# Tuning a nanobody against a choloylglycine hydrolase/NAAA C-terminal domain-containing protein

An arginine projected from a helix of the target, offering a positive charge and several hydrogen-bond donors beside a patch of tyrosine and leucine. The target was a choloylglycine hydrolase/NAAA C-terminal domain-containing protein from Enterobacteriaceae, possibly a single domain of it, and the binder was a 124-residue nanobody. All structures and changes in binding described here were predicted rather than measured.

Target sequence: MCTGFMYNNKPAYITKAESRVDSYLSNSYGPGKCGISPAEQGHWDMECQRHSGKLVLKYAVYPADKAPYAVATDYYLVAVNDEAKKSATMGLMRYLKIDTGVQKG

Starting nanobody: EVQLLESGGGEVQPGGSLRLSCAASGFTFSDYIFSWYRQAPGKQREWVSTIDPGGITDYAESVKGRFTISRDNAKNTLYLQMSSLRAEDTAVYYCARITIDDDSDDPNPLTFVWGQGTLVTVKP

Numbering is sequential along each chain, with no antibody scheme applied. At the start, the nanobody's CDR3 loop met target K16, R20, Y24, L92 and Y95, while CDR1, CDR2 and the framework covered neighbouring surface. Each step made one replacement in the best design so far.

## 1. L110G

Binder L110, in CDR3, rested against target Y24 and L92. Relative to the starting design, L110G greatly weakened the predicted association. No reliable pose emerged, but removing the side chain probably left a gap between two hydrophobic target residues.

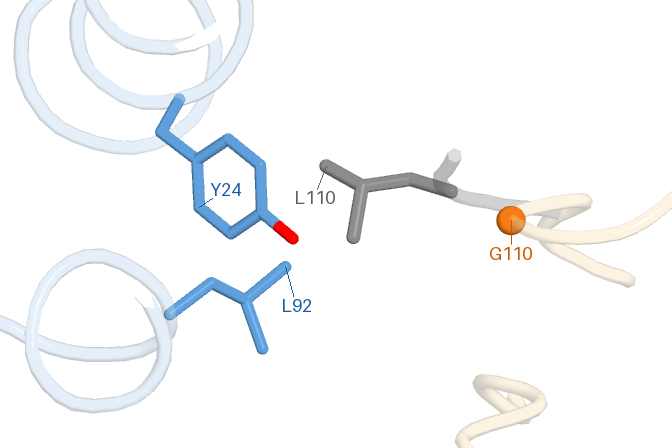
L110G overlaid on the earlier pose, with the old side chain gray, the new residue orange, and target Y24 and L92 blue. These views use one predicted model apiece and draw its polar contacts as dashes; some don't hold up in repeat predictions, and the text doesn't count them.

## 2. D106E

Binder D106, in CDR3, hydrogen-bonded through its backbone to target R20. The D106E variant was predicted to bind far less tightly, and its placement was uncertain. Because glutamate kept the charge, the shorter reach of aspartate may have mattered, perhaps in shaping the loop.

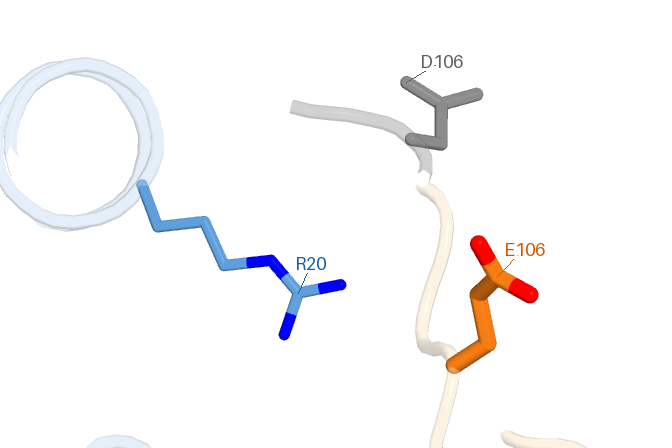
D106E overlaid on the earlier pose, with target R20.

## 3. T50S

Binder T50, in CDR2, only grazed target G91 and L92. With T50S, modelled engagement faded. The new contacts could not be assigned, though threonine's methyl group may have helped local packing.

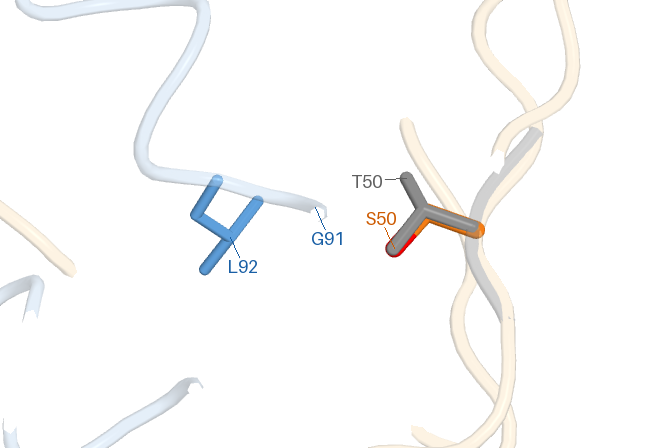
T50S overlaid on the earlier pose, with target G91 and L92.

## 4. N108P

Binder N108, in CDR3, made marginal contact with target S23. The effect of N108P was to lower predicted affinity. There was no dependable pose; proline may have restricted the backbone or removed a useful amide.

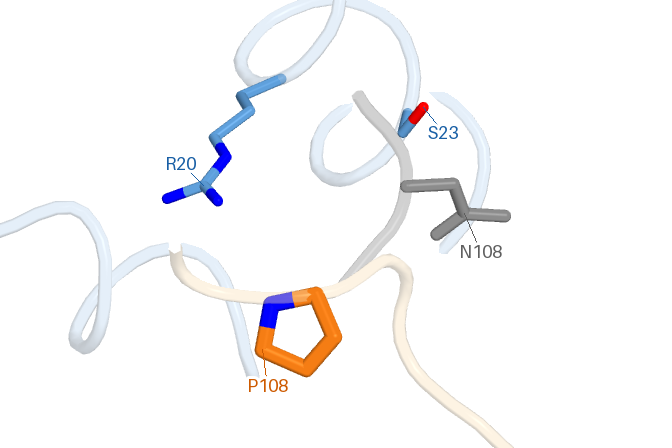
N108P overlaid on the earlier pose, with target R20 and S23.

## 5. D106P

Proline replaced the binder aspartate whose backbone bonded to target R20. Compared with the starting design, D106P weakened the computed association. The pose was unresolved, but a rigid ring apparently could not supply what aspartate gave the loop.

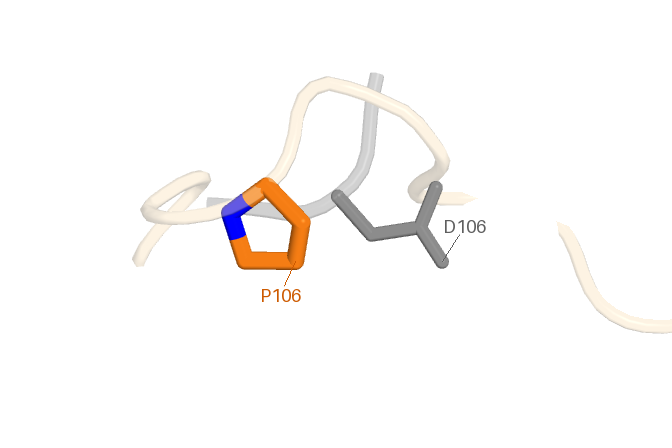
D106P, with no target residue near enough to draw.

## 6. S104D

Binder S104, in CDR3, also made a backbone hydrogen bond to target R20. The S104D variant was expected to bind less tightly and could not be placed with confidence. Another negative charge in an already acidic stretch may have disturbed the loop.

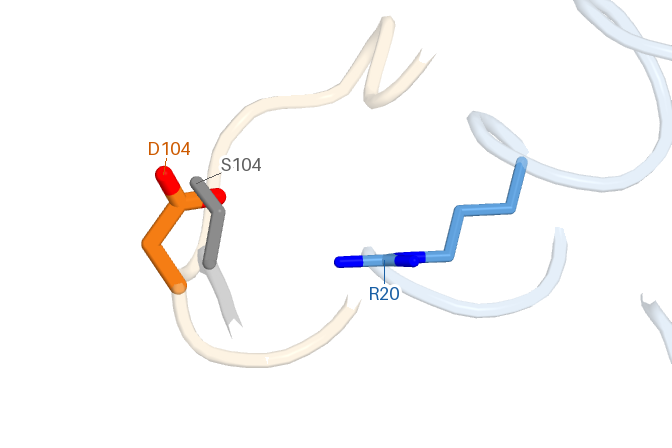
S104D with target R20.

## 7. D52E

Binder D52, in CDR2, lightly brushed target Y95. Predicted engagement declined with D52E. No trustworthy contacts were available to explain this, although the longer side chain may have fitted poorly.

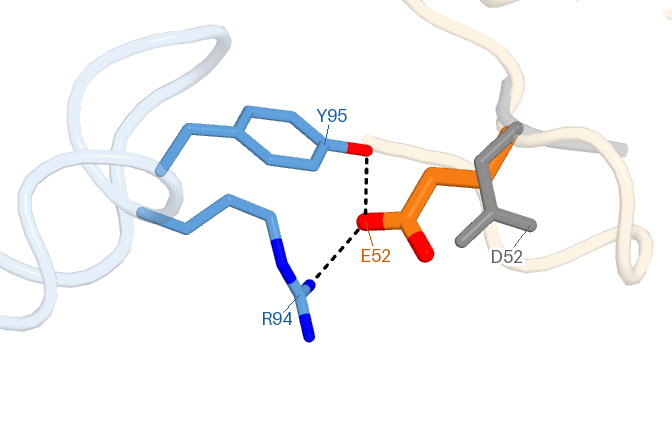
D52E with target R94 and Y95.

## 8. N108H

Histidine took the place of binder N108, at the fringe of target S23. N108H lowered the computed affinity and left the pose uncertain. Taken with the proline result, this suggested that asparagine suited the local turn.

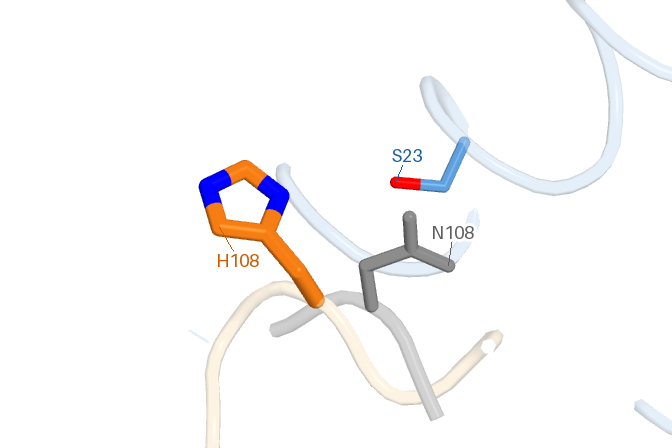
N108H with target S23.

## 9. D106Q

D106Q put a longer, neutral amide where the binder's backbone met target R20. Relative to the starting design, it sharply weakened the predicted association. No convincing pose was found, and both length and charge could have contributed.

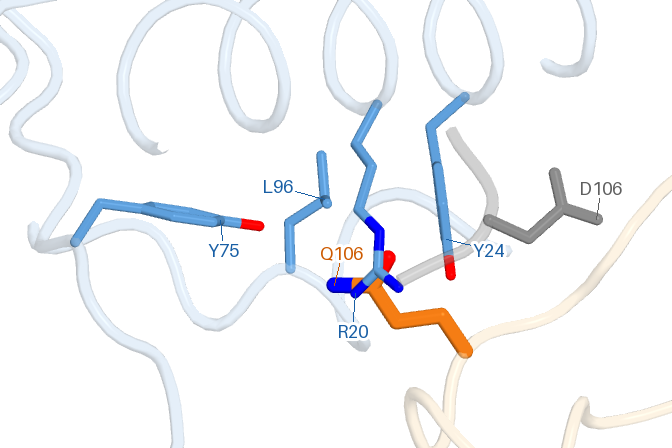
D106Q overlaid on the earlier pose, with target R20, Y24, Y75 and L96.

## 10. D106A

D106A trimmed the same binder residue, beside target R20, to a methyl group. This variant was predicted to bind much less tightly, again without a settled pose. All four replacements here had fared worse, suggesting that the aspartate side chain organized CDR3 even though the contact came from its backbone.

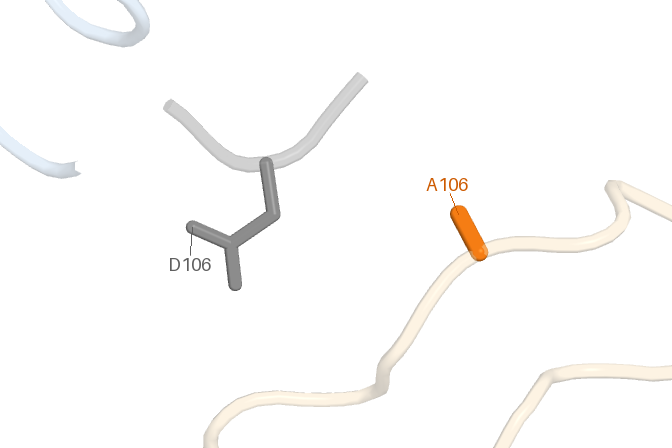
D106A overlaid on the earlier pose, with no target residue near enough to draw.

## 11. P109D

Binder P109, in CDR3, lay against target R20 and Y24. With P109D, modelled engagement intensified, and the variant became the best design so far.

Aspartate kept both packing contacts while adding a salt bridge to R20 and a hydrogen bond to Y24. Elsewhere, binder I56 settled against target R94, and binder D105 lost its salt bridge to target K16. The gain probably came from one carboxylate satisfying two neighbouring polar groups, which proline's ring could not do.

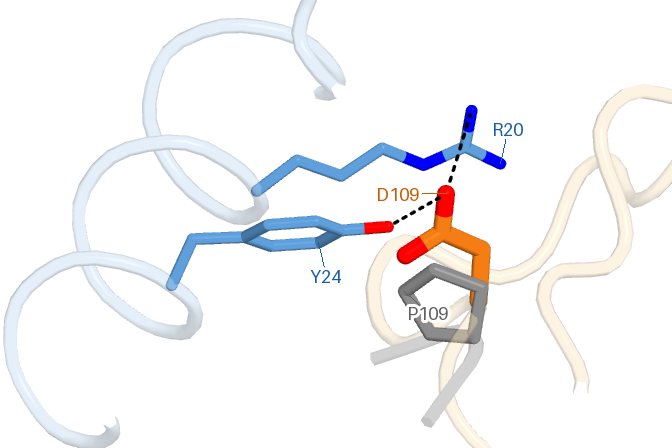
P109D with target R20 and Y24.

## 12. I33V

Binder I33, in CDR1, leaned on target Y95. Added to the P109D design, I33V reduced predicted affinity. Valine still touched Y95, so the contacts did not explain the loss, though a smaller side chain may have covered the ring less fully.

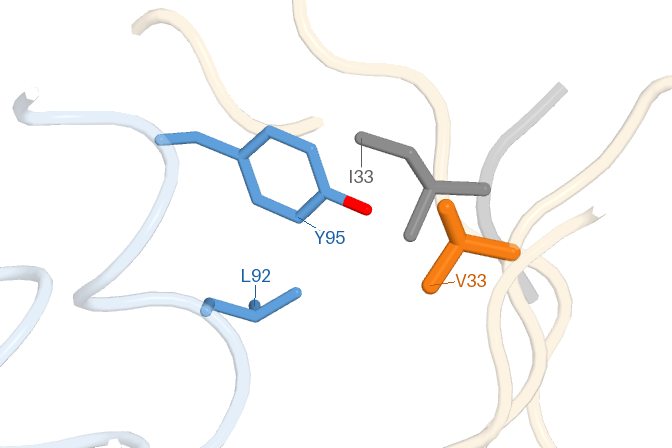
I33V with target L92 and Y95.

## 13. P107G

Binder P107, in CDR3, scarcely reached target S19 and R20. Relative to the best design so far, P107G weakened the computed association. Glycine skimmed target K16, S19 and R20, and binder S104 and D106 lost their backbone hydrogen bonds to R20. Extra flexibility likely loosened the loop.

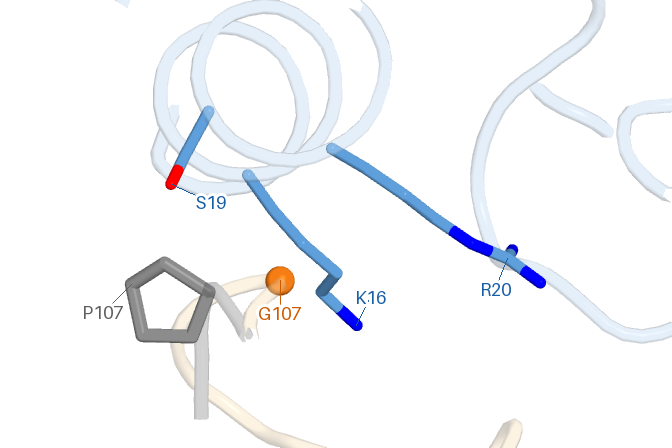
P107G with target K16, S19 and R20.

## 14. D58S

Binder D58, in CDR2, formed a salt bridge with target R94 and hydrogen bonds to the backbone of target M90 and G91. The D58S variant was predicted to bind more tightly, and the replacement was carried forward with P109D.

Serine hydrogen-bonded to the G91 backbone and to R94. Binder T50 now packed against target G91, and binder P107 against target S19 and R20. Meanwhile, R20 lost its backbone bonds from binder S104 and D106 and its packing with binder D109. A smaller polar residue may have let the surfaces seat better, outweighing the lost salt bridge.

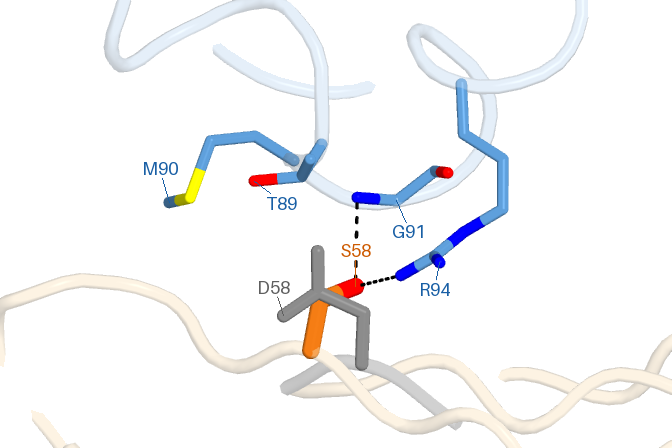
D58S with target T89, M90, G91 and R94.

## 15. P107A

Binder P107 now rested on target S19 and R20. With P107A, predicted engagement stayed about level, and proline was retained. Alanine kept only the S19 contact, suggesting that packing against R20 from here contributed little.

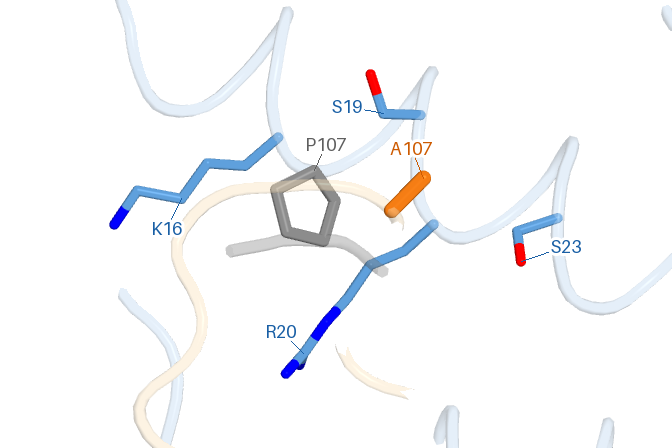
P107A with target K16, S19, R20 and S23.

## 16. F112L

Binder F112, in CDR3, pressed against target L92. F112L brought the expected affinity down. Leucine lost L92 and merely grazed target N27. Several CDR3 contacts with target R20 returned, but packing on target S19, G91 and R94 was reduced. The aromatic ring's reach probably helped seat the binder.

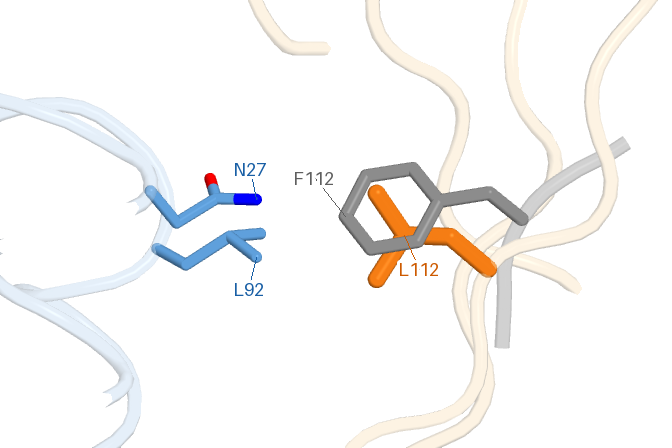
F112L with target N27 and L92.

## 17. D109E

Binder D109 held target R20 by a salt bridge and target Y24 by a hydrogen bond and packing. Against the best design so far, D109E weakened the predicted association. Glutamate only brushed R20, which instead bonded to binder D106 and the P107 backbone. The charge was preserved, so the extra methylene likely misplaced the carboxylate.

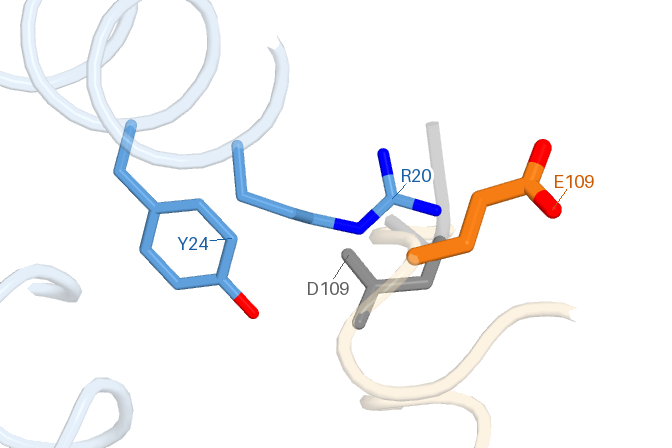
D109E with target R20 and Y24.

## 18. D109R

D109R reversed the charge of the binder residue linking target R20 and Y24. The variant was computed to bind far less tightly. Arginine lay against R20 but lost the salt bridge and both Y24 contacts, and packing by binder Y37, T50 and I56 also fell away. Repulsion between like charges plausibly outweighed new CDR3 bonds to target K16 and R20.

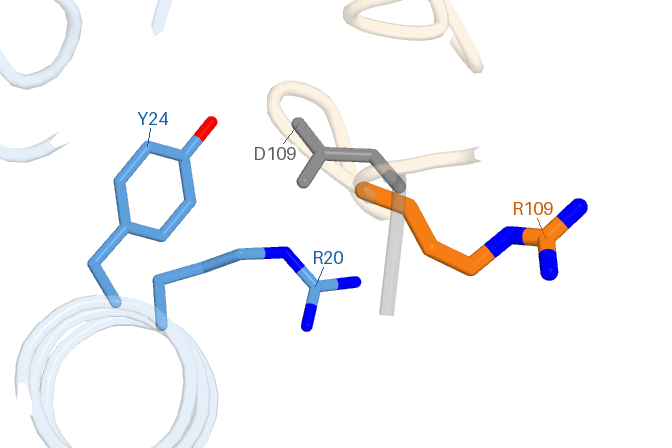
D109R with target R20 and Y24.

## 19. D109Y

D109Y exchanged the binder carboxylate bonded to target R20 and Y24 for an aromatic ring. Modelled engagement faded. Tyrosine packed against both residues but made neither polar bond, suggesting that bulk could not substitute for those interactions.

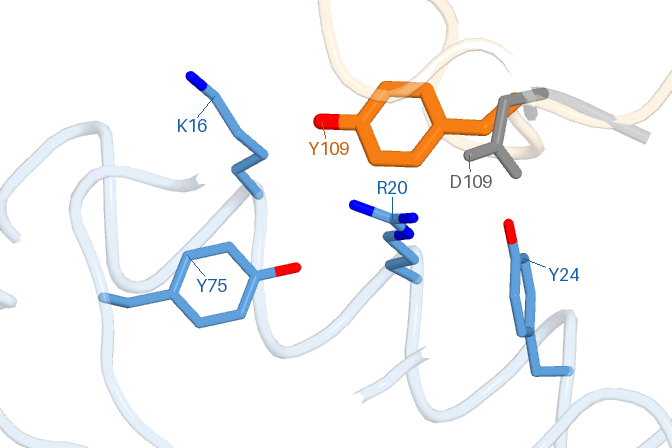
D109Y with target K16, R20, Y24 and Y75.

## The resulting design

The best design overall was P109D/D58S. It was predicted to bind far better than the start, with moderate confidence in the modelled interface.

Final nanobody: EVQLLESGGGEVQPGGSLRLSCAASGFTFSDYIFSWYRQAPGKQREWVSTIDPGGITSYAESVKGRFTISRDNAKNTLYLQMSSLRAEDTAVYYCARITIDDDSDDPNDLTFVWGQGTLVTVKP

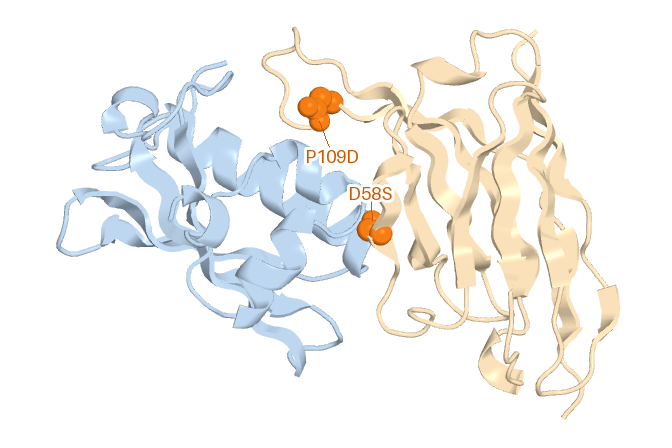
The final complex, with the target pale blue, the binder pale orange, and the P109D/D58S side chains as orange spheres.

## What this target wanted from a binder

The predictions favored short polar side chains facing the target's arginines: aspartate at binder 109 to join R20 and Y24, and serine at binder 58 to meet R94 and the G91 backbone. They also favored full-sized hydrophobic residues, with binder L110 and F112 on target L92 and binder I33 on target Y95. Binder Y37, Q44, W47, I98 and I100 supplied further contacts but were never varied.

Predicted binding was best served by keeping binder D106 especially, along with T50, D52, S104 and N108, despite their modest side-chain contacts. Position 107 tolerated alanine, whereas glycine fared worse in an earlier design. The changes to avoid, according to these predictions, were shrinking the hydrophobic contacts, replacing D106, and putting a longer, aromatic or, above all, positive side chain at 109.